# Mutating a minibinder against an Endozoicomonas protein

The target is a putative ATP-dependent zinc protease domain-containing protein from Endozoicomonas, or possibly one domain of it.

Target sequence: MFKLISLTLLTSLLIIAPWSVNEAEATCNCSNDLVVFGTYETASLVNIESLPVATLIDTGATTTALDARNIKMYINRQGKRWVYYDFHHKPSGKMVSMHQPVSRVARIITHSGSPKERAVVRNTISIGKTKRFLEVSLIDRSNFPQQLLIGRNFLNRTALVNSGKSYLQSKEP

Starting minibinder sequence: SNRSKTFITEKGHSFPVNALPSGLIRIRLQVGDRRVDVAEVDPSVELTNEVFEDLYDRWKASQ

Predicted structure:
Amino acid sequence: MFKLISLTLLTSLLIIAPWSVNEAEATCNCSNDLVVFGTYETASLVNIESLPVATLIDTGATTTALDARNIKMYINRQGKRWVYYDFHHKPSGKMVSMHQPVSRVARIITHSGSPKERAVVRNTISIGKTKRFLEVSLIDRSNFPQQLLIGRNFLNRTALVNSGKSYLQSKEP
Amino acid sequence: SNRSKTFITEKGHSFPVNALPSGLIRIRLQVGDRRVDVAEVDPSVELTNEVFEDLYDRWKASQ
């Protein structure tokens, strides 16, 4: 005579409810007029004889920066600030002695902790078909292959950056 | 030569300048990739923002 052990099988069906995981998707509100730069481009220094310059595209920089030497600011007789500086074009060895108005003076804390003044000028810079007249900080970049660093003051409302590419808008030098 | 000079005005107009064998200073205007001769002056002439802007205005009126 059979003793049925009623094994109440746990029908704990793991109810895997089908749920749609609605992650918030990031959407691009990109303008159709934005260009795409790579990490490296070649720019033209339009105000400096249209010399082609090796260029780093830097979304982390607020202000565009140009390699400069012998930077000498002065106040003219009208009380306006002007600057002399040299641009040494590394590929050609050409030296261009520049003389132009100062747009503003930035105060920078140095490694010594003493503030230094940095001249900011306005220059016209082009990359491919994109041309901008903008603020350019003058700094010694002699230790870098790229004599120009493009900051957000060029890139904003103008360009997207594909950090995995280079020379999307210009030819490699 | 490997050395040149450029003056940029308050309005952003760019003027390459060079000395000539005559002793005059040649002034050019940068127009895109071109340089256009706009004056030759005695070195005693003070080259101010106003002088360069007058040269620009004369060139522009001729266009």

All structures and binding outcomes here are computed predictions, and none has been measured in an experiment.

1. The first design is E10W/Q30H. The binder's loop residue E10 forms a salt bridge with target K80 and rests against W82 and P101, while Q30, on its third strand, only grazes target V46, E49 and S50. Of the two designs, the better predicted binder is the starting one, by far, so it remains the working design. The variant has no reliable docked arrangement. Losing the salt bridge is a plausible cause, but the mutations cannot be separated.

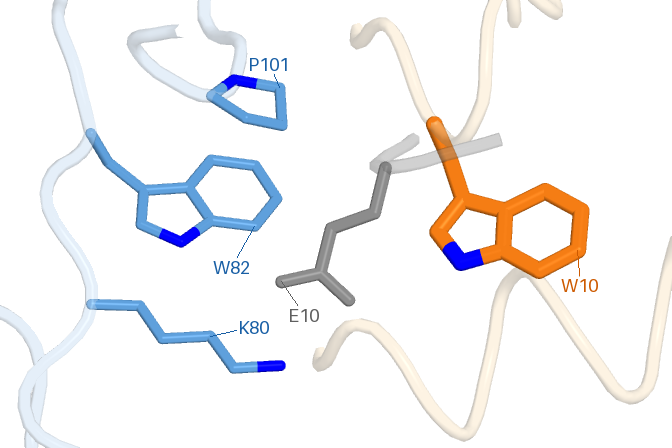
E10W laid onto the earlier pose, with the old side chain gray, the new one orange, and target K80, W82 and P101 blue. Each close-up shows one of several predicted models, with close polar atoms joined by dashes; the text counts only contacts that most of the models share.

2. R35H/N49W changes a fourth-strand arginine that pairs with target E49 and lies near target K94, plus a helix asparagine that leans on target W82. Under these mutations, predicted affinity drops sharply, and both are discarded. The binder can no longer be placed with confidence. A mostly neutral histidine would weaken the charge pairing, and tryptophan may be too large for the spot beside W82.

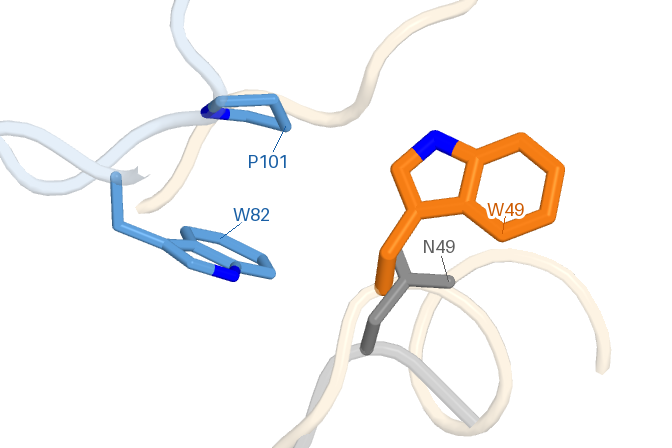
N49W beside target W82 and P101.

3. Q30L/K60I replaces the glutamine that skims target V46, E49 and S50, along with a helix lysine that has no lasting target contact. This binder is a stronger predicted hit and becomes the working design. L30 now sits against target V46, a hydrophobic pairing that may explain the gain, although I60, still off the interface, could contribute indirectly. Binder S14 also trades its packing and backbone-directed hydrogen bond at target N47 for a different hydrogen bond to that residue, and binder G32 loses its bond to target S50.

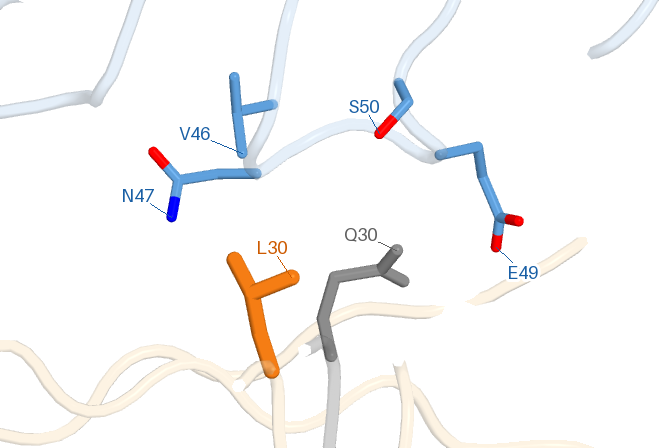
Q30L with target V46, N47, E49 and S50.

4. G12Y/S14T alters the binder's second strand, where G12 makes no consistent contact and S14 hydrogen-bonds to target N47. Between the working design and this variant, the prediction heavily favors the working design. No dependable complex emerges, so there are no new contacts to inspect. Glycine can adopt backbone angles that other residues avoid, so tyrosine might distort the turn next to binder E10.

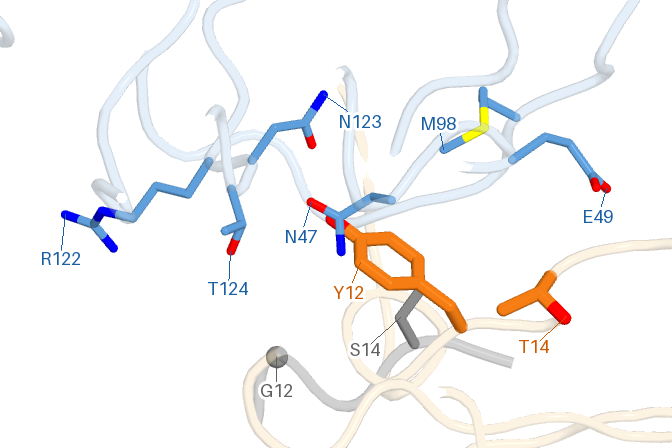
G12Y/S14T laid onto the earlier pose, near target N47, E49, M98 and R122.

5. S14T/L30Q changes the serine bonded to target N47 and reverts the leucine touching target V46. Predicted affinity hardly moves, and the working design stays. T14 keeps the hydrogen bond and adds packing against N47, Q30 only brushes target V46 and S50, and binder R35 gains a hydrogen bond to the backbone of target E49. A gain at 14 may be offsetting a loss at 30. Threonine is tolerated here, which points to G12Y as the likely problem in design 4.

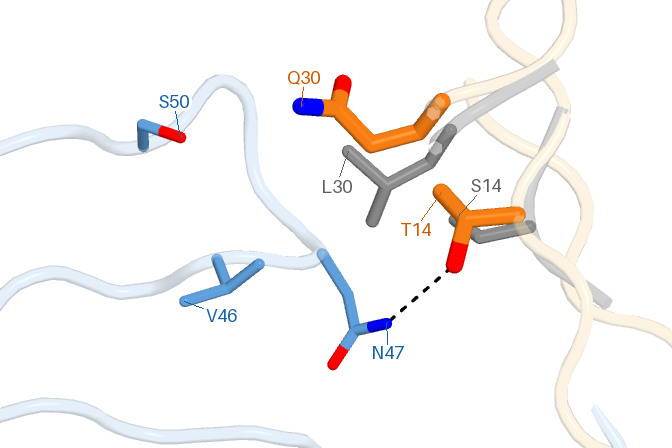
L30Q and S14T with target V46, N47 and S50.

6. D33A/N49V replaces a loop aspartate, which in the working design forms a salt bridge with target K131, and the asparagine against target W82. The resulting binder is a much weaker predicted hit and is dropped. Its position on the target is uncertain. Alanine cannot keep the salt bridge, and beta-branched valine is often a poor fit in a helix, so either could be responsible.

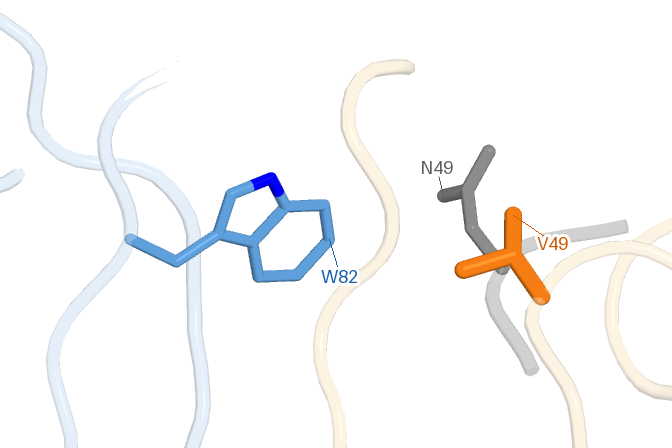
N49V next to target W82.

7. N2V/S4Q sits near the binder's N-terminus. N2 touches target K94 and makes a backbone hydrogen bond with M95, while first-strand S4 bonds to target E49 and pairs with the backbone of M95 and S97. Neither this variant nor the working design is the better predicted binder, so nothing is carried forward. V2 has only fleeting contact with M95. Q4 keeps the backbone pairing and swaps the E49 hydrogen bond for packing against target E49 and V96. The preserved strand pairing may be what makes these changes tolerable.

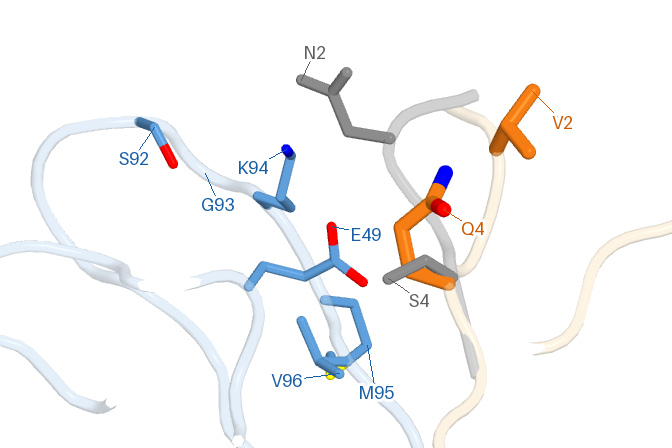
S4Q and N2V with target E49, K94, M95 and V96.

8. N2R/F7K changes the same asparagine by target K94 and M95, together with a first-strand phenylalanine lying against target W82 and H99. Computed affinity falls steeply, and the working design is retained. No trustworthy binding mode is found. Lysine presumably cannot replace the aromatic packing, and arginine would put a positive charge near K94.

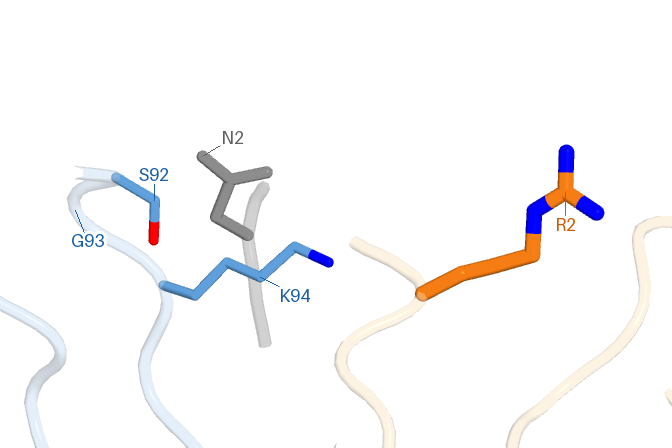
N2R laid onto the earlier pose, beside target S92, G93 and K94.

9. N2Q/T6N again changes the neighbor of target K94 and M95, along with first-strand T6, which pairs with the backbone of target S97 and H99 and contacts M98. This binder is predicted to be a far weaker hit and is set aside. N6 keeps those contacts and adds a hydrogen bond to the backbone of target N47. However, Q2 only skims M95, binder S14 rearranges against N47, and binder L30 leaves target V46. The contacts do not fully explain so large a drop, since design 7 tolerates a similar loss at position 2. Asparagine's lower preference for strands may matter.

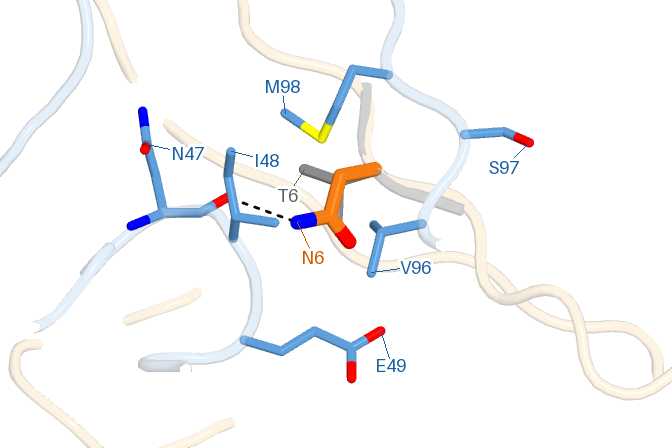
T6N with target N47, S97 and M98 and their neighbors.

10. S14T/N18S changes two second-strand residues: the serine bonded to target N47 and an asparagine with no persistent target contact. Of the working design and the variant, the better predicted binder is the variant, so both mutations are carried forward. T14 hydrogen-bonds to N47 and also nestles against it, while S18 stays out of contact. Keeping the hydroxyl while adding a methyl group is a sensible explanation, though an indirect effect of N18S cannot be excluded.

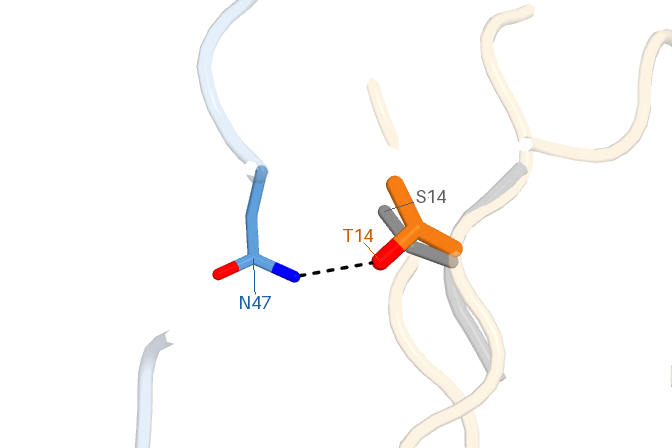
S14T beside target N47.

11. N2L/T14L puts leucine in place of both the asparagine by target K94 and M95 and the threonine on target N47. Under these mutations, modelled affinity moves downward, and neither is kept. L2 retains the backbone bond to M95 but leaves K94, and L14 touches N47 without hydrogen bonding. Binder R3, L30 and R35 also lose their packing against target M95, V46 and E49, respectively. The missing hydroxyl at 14 may loosen the fit, but N2L could share the blame.

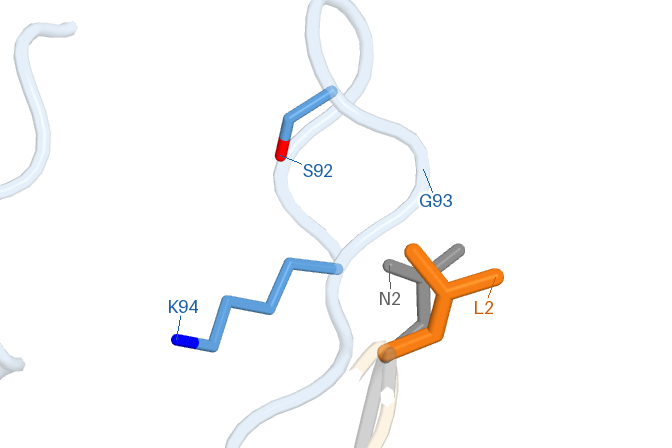
N2L near target S92, G93 and K94.

12. T6I/G12Y replaces the threonine running alongside target S97, M98 and H99, and the glycine that has no regular target partner. The binder comes out as a much weaker predicted hit, leaving the working design in place. Its docking is too uncertain to interpret. G12Y also appears in design 4, which makes it the main suspect and leaves the effect of isoleucine at 6 unresolved.

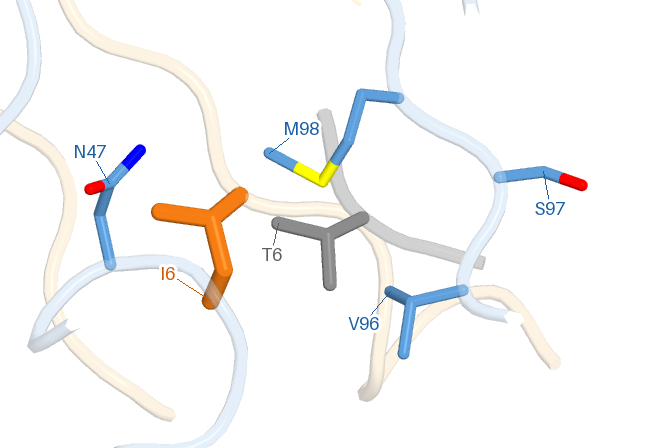
T6I with target N47, V96, S97 and M98.

13. E10I/N49D changes two binder residues that touch target W82, with E10 also contacting P101 and forming the salt bridge to K80. Of the two designs, the working one is by far the better predicted binder and is kept. The variant finds no convincing placement. Isoleucine removes the charge that complements K80, and aspartate may be costly to shield from water beside W82.

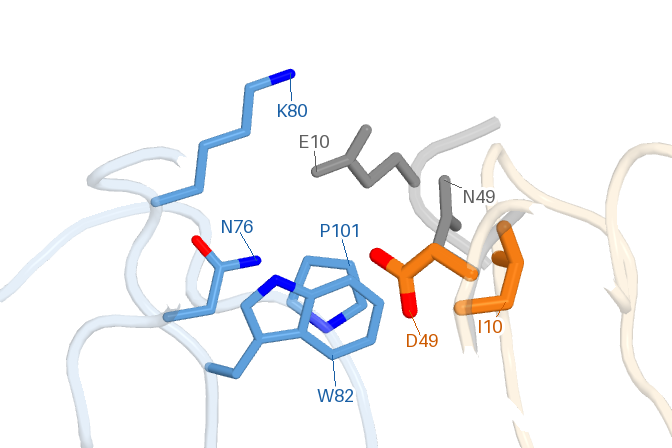
E10I/N49D laid onto the earlier pose, with target N76, K80, W82 and P101.

14. S1Y/K5H alters the terminal serine, which grazes target K94, and a first-strand lysine that lightly touches target S97. Expected affinity stays about level, and the mutations are not adopted. H5 settles against S97, while Y1 makes no lasting contact. Both side chains seem peripheral to the interface.

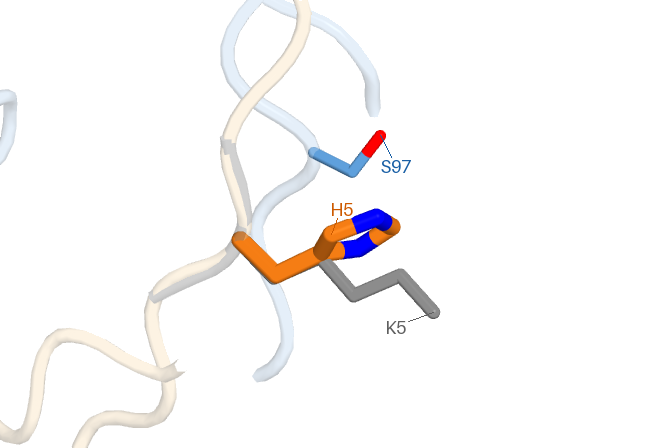
K5H next to target S97.

15. S4F/E10D changes the serine bonded to target E49, M95 and S97 and shortens the glutamate that meets target K80, W82 and P101. This binder is a far weaker hit in the prediction and is not kept. F4 preserves the backbone pairing and lies against target E49, K94 and V96, without the hydrogen bond to E49. D10 loses the salt bridge and scarcely reaches W82 and P101. Aspartate has the same charge as glutamate, so length probably matters here, although the bulky F4 may also carry a cost.

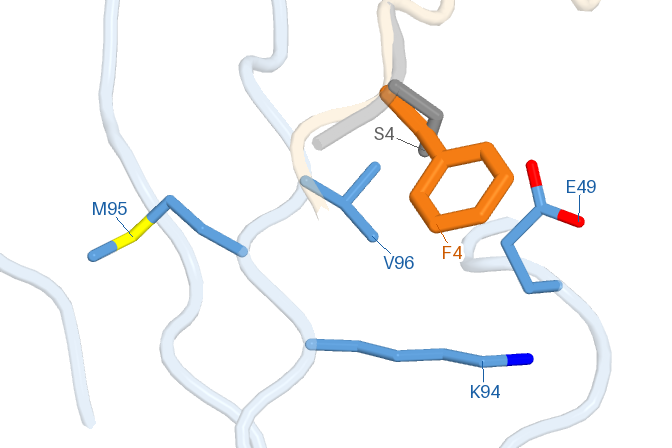
S4F with target E49, K94, M95 and V96.

16. T6R/I8Q alters the binder's first strand. T6 contacts target M98 and pairs with S97 and H99, while I8 fits against target N47, M98 and Q100 and also pairs with H99. Predicted affinity moves far downward, so the working design stands. The backbone pairing survives, R6 gains a salt bridge with target E49, and Q8 hydrogen-bonds to target Q100 and the backbone of R122. Yet position 8 loses its packing against N47 and M98, binder T14 loses its hydrogen bond, and binder L30 and R35 lose their packing. The new polar contacts probably cannot pay for the disrupted fit.

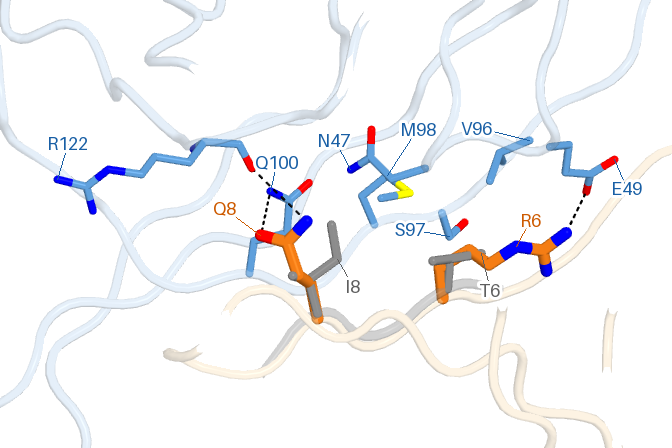
I8Q and T6R with target N47, E49, M98, Q100 and R122.

The best design overall is design 10, which carries S14T/N18S/Q30L/K60I and is predicted to bind far better than the start, with a confidently modelled interface.

Final sequence: SNRSKTFITEKGHTFPVSALPSGLIRIRLLVGDRRVDVAEVDPSVELTNEVFEDLYDRWIASQ

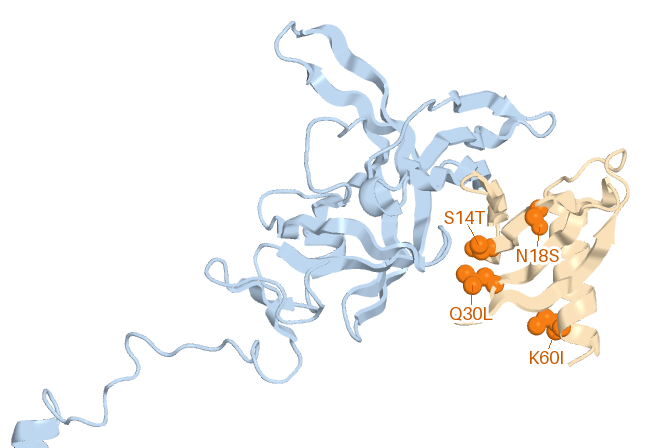
The whole final complex, with the target pale blue, the binder pale orange, and side chains that differ from the start as orange spheres.

For this target, the predictions favor a binder whose residues 2, 4, 6 and 8 pair backbone to backbone with the target strand from M95 to H99. Along that stretch they favor compact, beta-branched T6 and I8 against target M98, and aromatic F7 against target W82 and H99. Nearby, they favor a glutamate at 10 that reaches target K80, and a modest, neutral asparagine at 49 beside W82. The improved designs add leucine at 30 against target V46, then threonine at 14 for both hydrogen bonding and packing at target N47, while keeping binder R35 by target E49. Binder positions 1 and 5 look permissive, and N2V/S4Q is tolerated.

The predictions disfavor tyrosine in place of binder G12, shortening or neutralizing E10, and trading snug packing on the first strand for extra polar contacts. Because the mutations all come in pairs, these preferences for individual positions remain inferences.